The target is a peptidase M10 serralysin C-terminal domain-containing protein from the Telluria group.

Target sequence: MADALDGGAGNDTIYGGNGNDTITGGAGSDALNGGSGNDAFRFVNFNQGADNISDFISKTDVIQVLGTGFGLQAGNAVILRTGSSTPATSGTDPQFLYNTTSGALYFDQDGEGTAHDAVQILTLIGQKTLVASDIVVVEM

Starting minibinder: DTHHFDLDGVRVSPSLPLEALIPFFENGKLKVKFIFRDEYGNPKIIIKPVTLRQLREAIKQAYQ

Predicted starting complex, target first:
């Protein structure tokens, strides 16, 4: 059975331990460790601070983003651009930007649109491998 | 069996009963370690900075 942990507001530290966990850091800059198992790191929206994830493993763990909070459609693949420096946006669709050197993941809600800048939502501290299929759009 | 506290919205699934609520100081800052334990004996941990008022409230909620 998957267990859910939500730290709420504040700068929290969350350890999921064994098992398949869903971890929401909440508002603030949180330190998240999923532990063993297939873990989901859930983000309700992109503007509540950036979290550090210490043990993310590509193709084992997932980053879940709520469609309503990100302006994305559940079940759709995300646009992920990656580079050793934070990549420039391309087009005006919502997109994720990943810096493979720092581990920083940003979300830009309008791409090259002029209304909004990209916002950092997390940093991967350990292994920094991340592919587009690791980011899934969910509804509640 | 919902486990939530008046500590900025801490919540865990009903399958995770609270085992321990441990106040401690780290670098002069008051914190609480919540230890939840699932039905298989695996601990899950949330550590939060708190004020003394928040700690008192969390203890009240843990024993209701």
């Amino acid at each position: 059975m998957a267990d859910a942990l939500d730290g709420g507001a504040g700068n929290d530290t969350i350890y999921g331990g064994n098992g398949n966990d869903t971890i929401t850091g909440g508002a603030g800059s949180d330190a998240l460790n999923g532990g063993s198992g297939n873990d989901a790191f859930r983000f309700v929206n992109f503007n509540q601070g950036a979290d550090n994830i210490s043990d993310f493993i590509s193709k084992t763990d997932v980053i879940q983003v709520l469609g309503t909070g990100f302006g994305l459609q559940a079940g759709n693949a995300v646009i992920l651009r990656t580079g050793s420096s934070t990549p420039a946006t391309s087009g005006t669709d919502p997109q994720f930007l990943y810096n493979t050197t720092s581990g920083a993941l940003y979300f830009d809600q309008d791409g090259e649109g002029t209304a909004h800048d990209a916002v950092q939502i997390l940093t991967l501290i350990g292994q920094k491998t991340l592919v587009a299929s690791d980011i899934v759009v969910v509804e509640m | 069996d919902t486990h939530h506290f008046d500590l900025d919205g801490v919540r865990v699934s009903p399958s995770l009963p609270l085992e321990a609520l441990i106040p401690f100081f780290e670098n002069g800052k008051l914190k609480v370690k919540f230890i939840f334990r699932d039905e298989y004996g695996n601990p899950k941990i949330i550590i939060k900075p708190v004020t003394l008022r928040q700690l008192r409230e969390a203890i009240k909620q843990a024993y209701q």

All structures and effects on binding here are a model's predictions, and none has been measured.

Trial 1 is D8N+P43E+I45L. Binder Asp8 rests against target Ala9 and shares a backbone hydrogen bond with it, Ile45 does the same with target Tyr15, and Pro43 grazes target Gly16 and Gly17. Predicted affinity improves, and this variant becomes the current lead. The new residues keep the same contacts, while binder Asn42 loses a hydrogen bond to target Asn18. The contacts do not explain the gain, and no single substitution can take the credit.

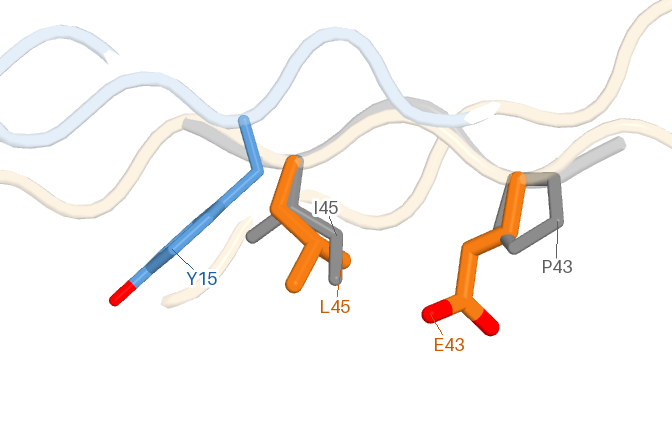
I45L and P43E near target Tyr15, with old side chains in gray, new ones in orange and target residues in blue. In every panel, a dashed line is a polar contact in that particular model; the discussion ignores those that don't recur across predictions.

Trial 2 is N8D+L16E+L45V. Binder Asn8 and Leu45 hold target Ala9 and Tyr15, and Leu16, in a loop, lies against target Asp3 and Leu5. The variant is expected to bind much more weakly than the current lead. Positions 8 and 45 keep their contacts, but Glu16 shifts to target Ala4 and brings its negative charge near target Asp21. Binder Ser13 loses its packing against Ala4, and Ser15 its hydrogen bond to Asp3. Replacing a hydrophobic contact with charge repulsion is a plausible cause, though L16E is not tested alone.

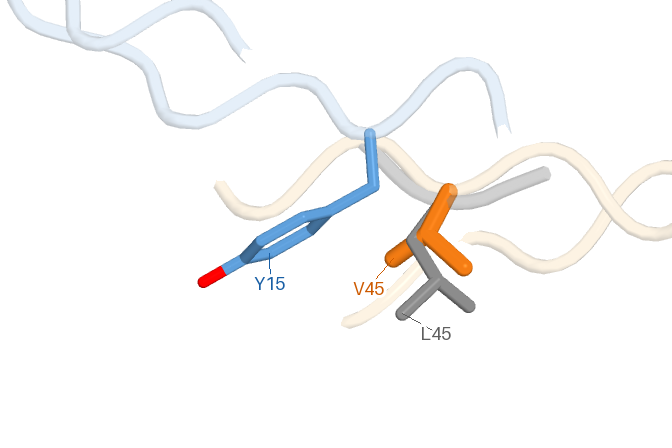
L45V beside target Tyr15.

Trial 3 is D38S. Binder Asp38, on the second strand, sits close to the like charge of target Asp3. Due to D38S, the predicted interaction is severely undermined. The model can no longer place the binder reliably. Removing an apparent repulsion is not enough, perhaps because Asp38 also helps shape the binder's adjoining loop.

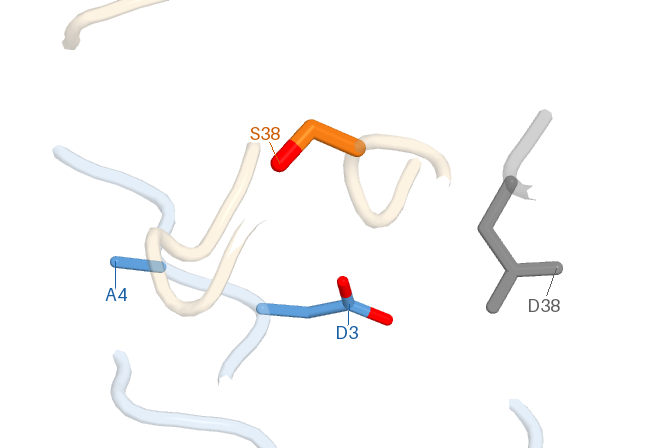
D38S near target Asp3 and Ala4, overlaid on the current lead's pose.

Trial 4 is G9S+V10A+E39P. Binder Gly9 and Val10 brush the target's Asp6 to Gly8 stretch, and Glu39 has no lasting contact. After these substitutions, the binder is predicted to bind far more loosely. Ser9 and Ala10 still touch lightly and Pro39 stays clear, but other binder contacts disappear: Ser15 with target Asp3, Leu16 with Leu5, and Lys44's packing against Asp21. Losing a glycine and adding a proline both restrict the backbone, so altered loop shapes may be responsible.

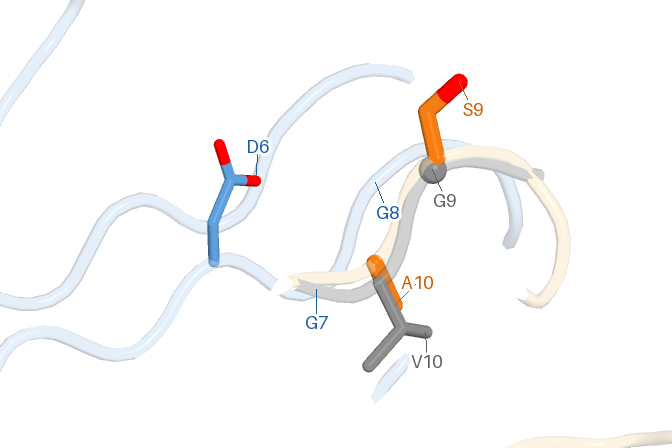
V10A and G9S beside target Asp6, Gly7 and Gly8.

Trial 5 is G9S+L45T+I47T. Besides the lightly touching Gly9, this changes the binder's third strand, where Leu45 and Ile47 form backbone hydrogen bonds with target Tyr15 and Thr13. Predicted affinity falls sharply, and no dependable binding mode emerges. Threonine suits strands but offers less hydrophobic surface, which may matter against Tyr15. The glycine substitution could also contribute.

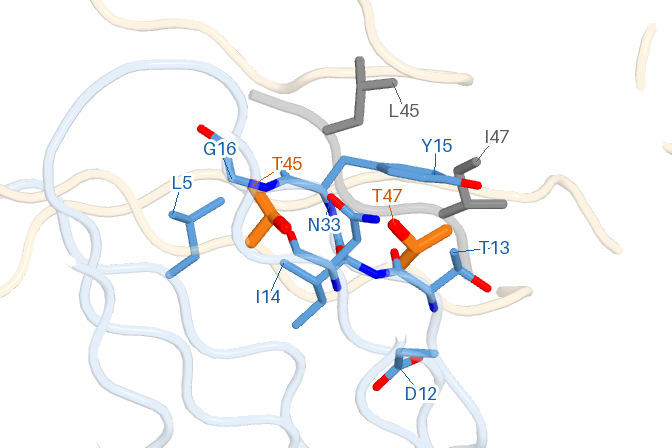
L45T and I47T, overlaid on the current lead's pose, with target Leu5, Asp12 through Gly16, and Asn33.

Trial 6 is V12I. Binder Val12, a loop residue, nestles against target Leu5. The V12I variant is expected to show much weaker binding than the current lead. Ile12 still meets Leu5, and binder Asn42 even regains its hydrogen bond to target Asn18. The contacts leave so large a loss unexplained.

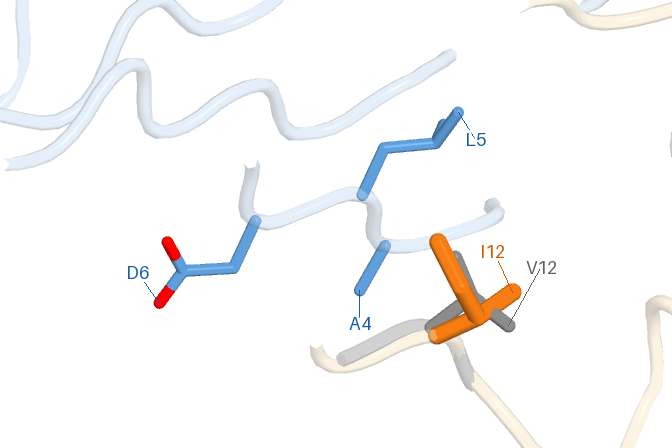
V12I beside target Ala4, Leu5 and Asp6.

Trial 7 is L45E. Binder Leu45 lays its side chain against target Tyr15 while their backbones pair. Due to L45E, the modelled interaction is badly undermined, and the binder's placement becomes uncertain. Glutamate could form the same backbone bond, so the side chain is the likely problem: a carboxylate is a poor partner for an aromatic face, especially on an acidic target.

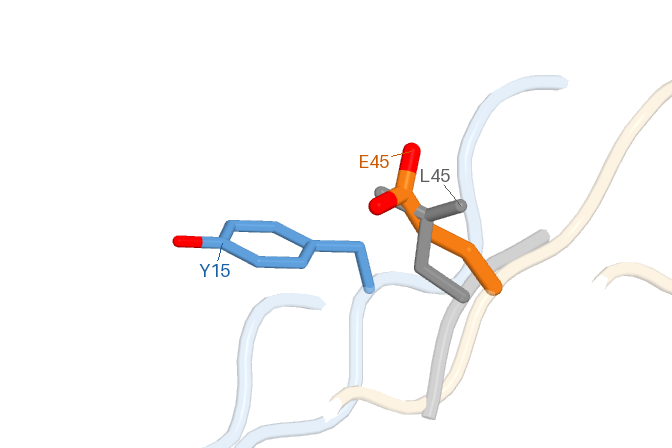
L45E beside target Tyr15.

Trial 8 is D38L, again replacing the binder aspartate near target Asp3. After D38L, the binder is predicted to bind far more loosely, and the model gives no trustworthy complex. Neither a small polar side chain nor a larger hydrophobic one stands in for aspartate. This supports the inference that its shape and hydrogen bonding matter more than the nearby like charge.

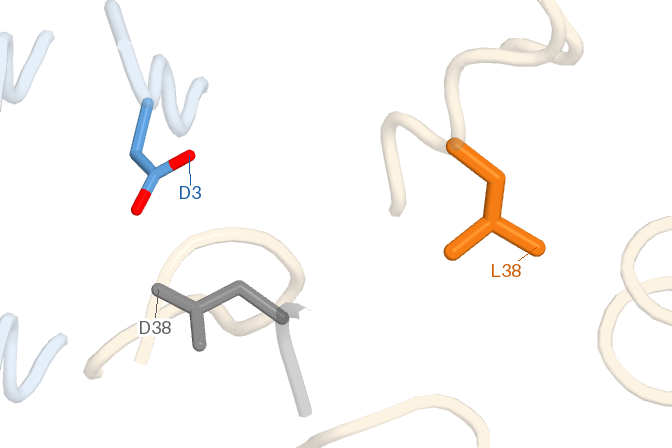
D38L near target Asp3, overlaid on the current lead's pose.

Trial 9 is V12E+S15K+E43R. Binder Val12 contacts target Leu5, Ser15 hydrogen bonds to target Asp3, and Glu43 skims target Gly16 and Gly17. Computed affinity is greatly reduced. Lys15 forms a salt bridge with Asp3 and Arg43 remains peripheral, but Glu12 has no stable partner. Binder Arg11 and Ser13 also lose their hydrogen bonds to the backbone of target Asp6 and Ala4. An exposed salt bridge probably cannot repay the loss of this backbone pairing and the hydrophobic contact with Leu5.

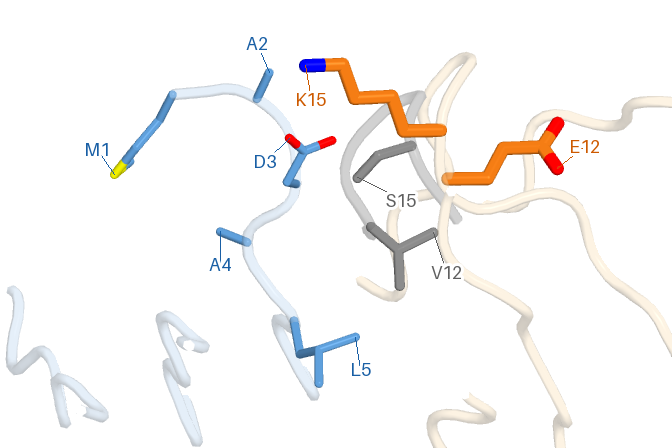
S15K and V12E beside target Met1 through Leu5.

Trial 10 is N8V. Binder Asn8 sits in a loop, touching target Ala9 and bonding to its backbone. The N8V variant is expected to bind far more weakly than the current lead, and the model finds no convincing arrangement for it. Asparagine and aspartate, which both keep the Ala9 contact, readily adopt turn conformations that beta-branched valine resists. The loop's geometry may therefore be what suffers.

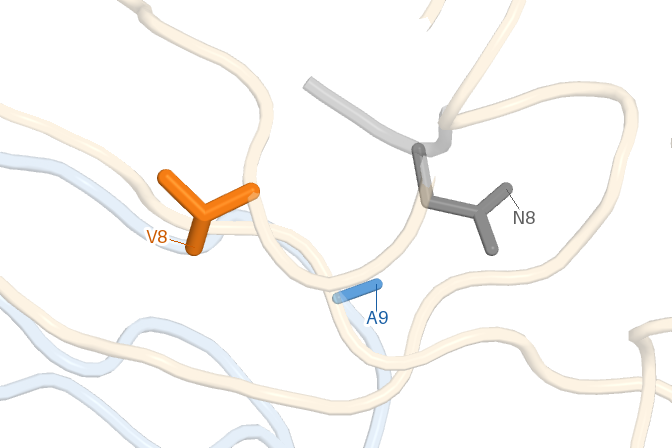
N8V near target Ala9, overlaid on the current lead's pose.

Trial 11 is I47N. Binder Ile47 engages target Thr13 through a backbone hydrogen bond. Due to I47N, the predicted interaction is weakened. Asn47 retains that bond, but binder Asn8 loses its hold on target Ala9. Isoleucine favors strands more than asparagine does, so it may steady the binder in a way that reaches the loop.

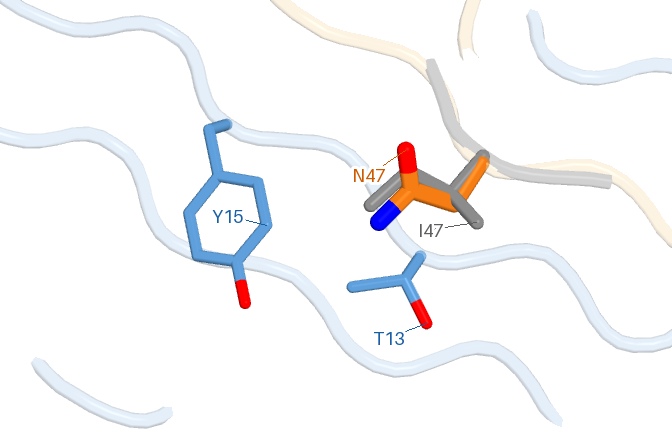
I47N beside target Thr13 and Tyr15.

Trial 12 is G9L+E39L+L45A. Binder Gly9 has only glancing contact with the target, Glu39 has none that persists, and Leu45 covers target Tyr15. After these substitutions, the binder is predicted to bind much more loosely, and its position cannot be assigned with confidence. Alanine would leave much of Tyr15 uncovered, and leucine may strain the loop at position 9, but the effects cannot be separated.

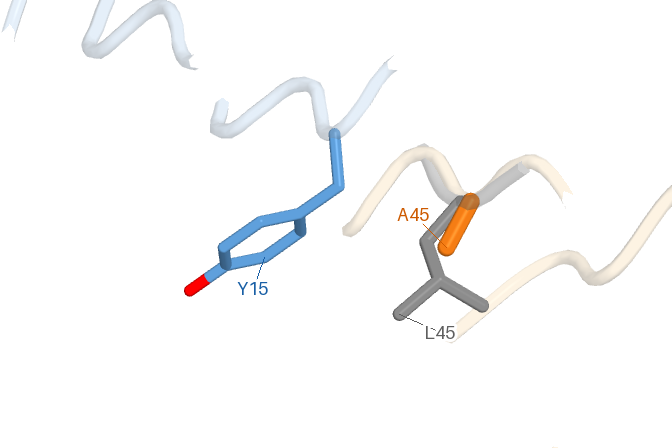
L45A beside target Tyr15.

Trial 13 is E39R+L45G+K48D. Binder Glu39 is free of the target and Leu45 meets Tyr15. Lys48 lies along target Asp12, forms a salt bridge with it, and hydrogen bonds to the backbone of target Gly7 and Ala9. Predicted affinity drops steeply, with no reliable docking. Asp48 would put a negative charge where a positive one fits, and Gly45 would remove the side chain facing Tyr15. Either could be enough.

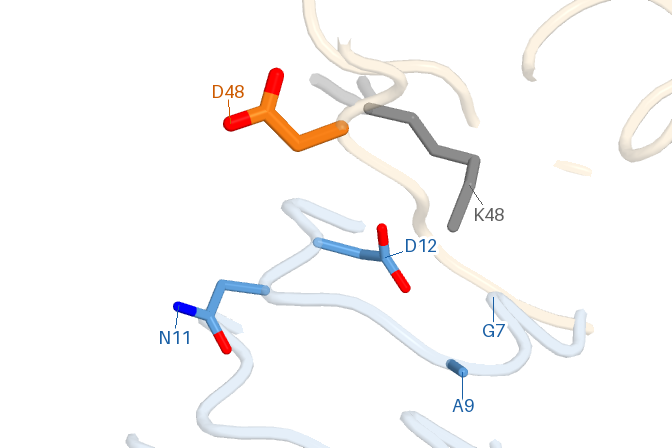
K48D, overlaid on the current lead's pose, with target Gly7, Ala9, Asn11 and Asp12.

Trial 14 is I46F. Binder Ile46, on the third strand, fits against target Leu5 and Ile14. The I46F variant is expected to show far weaker binding than the current lead. Phe46 keeps both partners and reaches target Gly7, and the hydrogen bond from binder Asn42 to target Asn18 returns. However, binder Asn8 lets go of Ala9, and Val12 of Leu5. The bulky ring probably pushes the binder's loop aside.

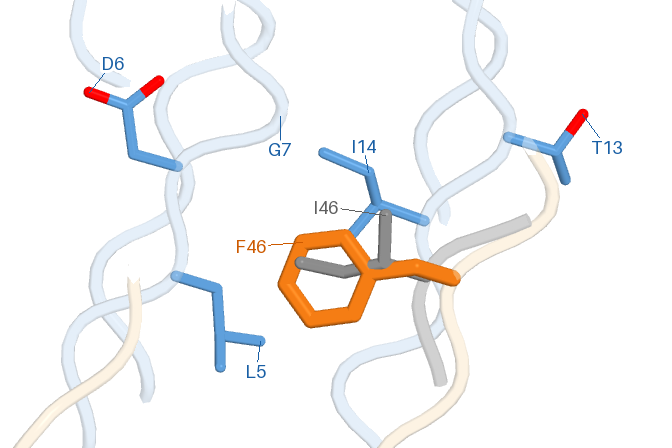
I46F among target Leu5, Asp6, Gly7, Thr13 and Ile14.

Trial 15 is V10L. Binder Val10 makes only faint contact with target Asp6, Gly7 and Gly8. Due to V10L, the computed interaction is heavily undermined, leaving no well-defined complex. Such light contacts explain little. Since the Ala10 variant also fared poorly, albeit with other substitutions, the loop may depend on valine's particular shape.

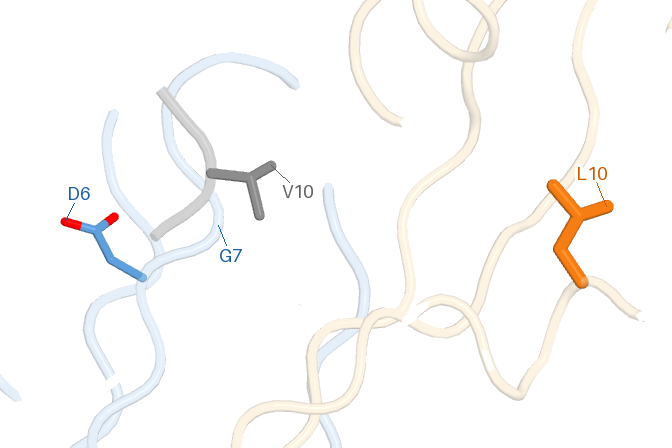
V10L near target Asp6 and Gly7, overlaid on the current lead's pose.

Trial 16 is V32L. Binder Val32, on the second strand, has no regular contact with the target. After V32L, the binder is predicted to bind more tightly, and this variant becomes the current lead, retaining the substitutions from trial 1. Leu32 also stays off the target, so contacts do not account for the gain. Better packing within the binder is one possibility.

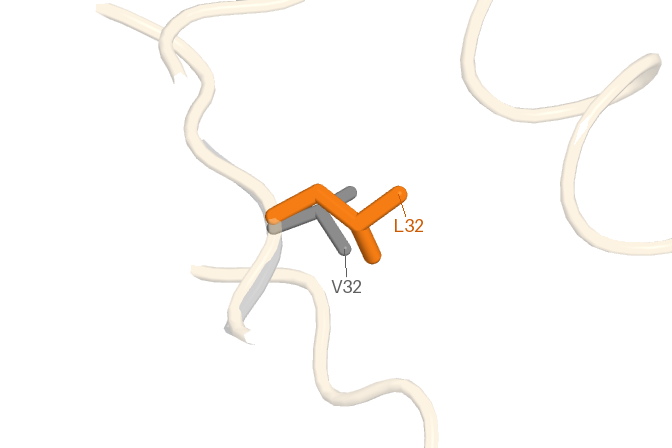
V32L, with no target residue close enough to be drawn.

Trial 17 is R11I. Binder Arg11, in a loop, shares a backbone hydrogen bond with target Asp6. Predicted affinity is much reduced, and the model cannot settle on a bound position. Isoleucine may disturb the local backbone, or the binder may miss a positive charge near this acidic surface, although Arg11 shows no salt bridge.

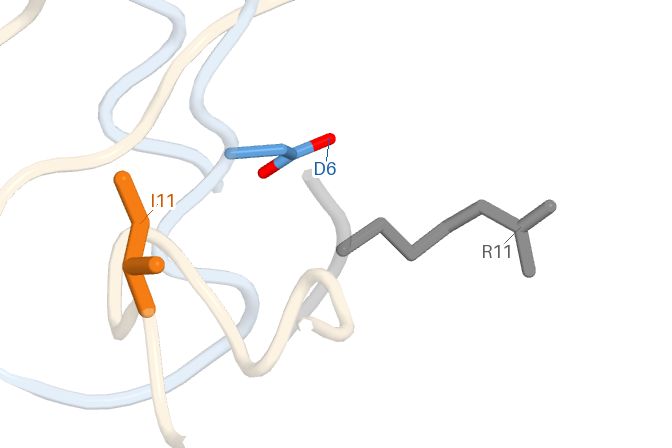
R11I near target Asp6, overlaid on the current lead's pose.

Trial 18 is N42Y. Binder Asn42, on the third strand, leans against target Asn18. The N42Y variant is expected to bind far more weakly than the current lead, and its placement is unreliable. A large aromatic ring may not fit against this target loop, or the binder's own backbone may need asparagine here.

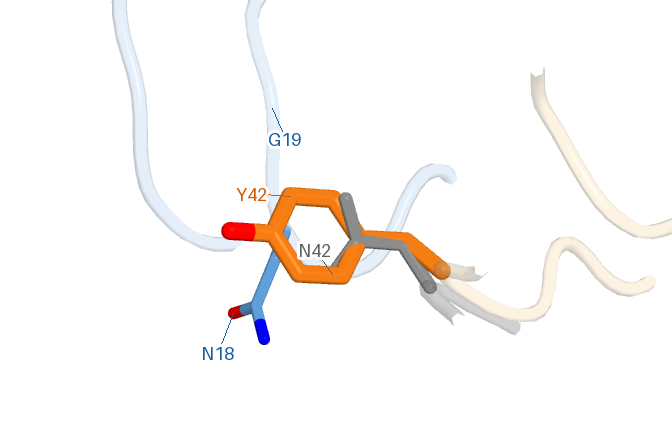
N42Y beside target Asn18 and Gly19.

Trial 19 is V12M+D38N+I47H. Binder Val12 touches target Leu5, Asp38 lies near target Asp3, and Ile47 pairs with the backbone of target Thr13. Due to these substitutions, the predicted interaction is weakened. Asn38 hydrogen bonds to Asp3, His47 keeps the backbone bond, and binder Phe36 reaches Leu5. Met12, though, only grazes Ala4 and Leu5, and binder Asn8 no longer rests against Ala9. Looser loop contacts may outweigh the additions. Asparagine, close to aspartate in shape, at least permits a defined complex, but its own effect is unknown.

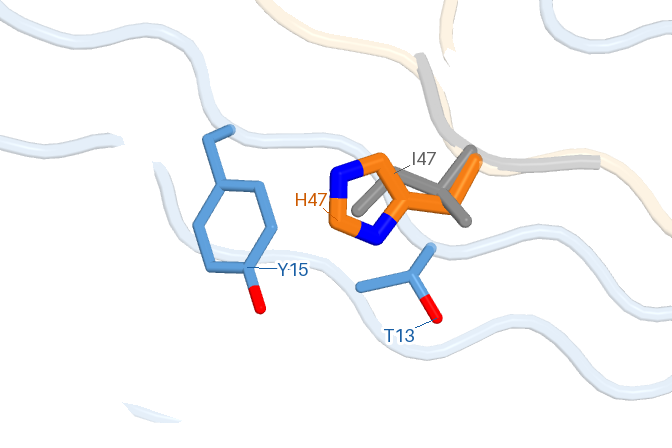
I47H beside target Thr13 and Tyr15.

The best design overall comes from trial 16. It carries D8N+V32L+P43E+I45L and is predicted to bind far better than the starting design, through a confidently modelled interface.

Final sequence: DTHHFDLNGVRVSPSLPLEALIPFFENGKLKLKFIFRDEYGNEKLIIKPVTLRQLREAIKQAYQ

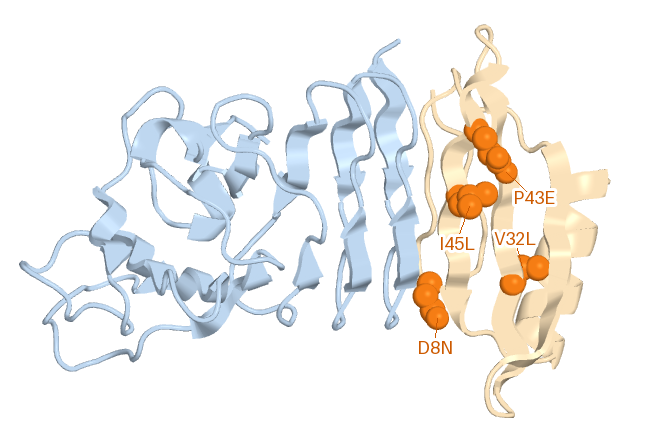
The final complex, with the target in pale blue, the binder in pale orange and the side chains that differ from the start as orange spheres.

The predictions favor a binder that pairs its backbone with two stretches of this target. Binder positions 45 and 47 bond to Tyr15 and Thr13, while positions 8, 11 and 13 bond to Ala9, Asp6 and Ala4. Moderately sized aliphatic side chains support this pairing: Val12, Leu16 and Ile46 around target Leu5, Ile46 also against Ile14, and Leu45 against Tyr15. Isoleucine is preferred at 47, and leucine at 32, away from the interface.

The favored design meets the target's aspartates with binder Lys44, which bridges Asp3 and Asp21, and Lys48, which bridges Asp12, though neither lysine is tested alone. Binder Ser15 adds a hydrogen bond to Asp3. The predictions also favor keeping the binder's Asn8, Gly9, Val10 and Arg11 loop, along with Asn42 and, despite its charge, Asp38.

They argue against extra bulk at binder positions 10, 12, 42 and 46, and against glutamate at 45. With less certainty, since those substitutions come in combinations, they also disfavor acidic residues at 12, 16 and 48 and small side chains at 45.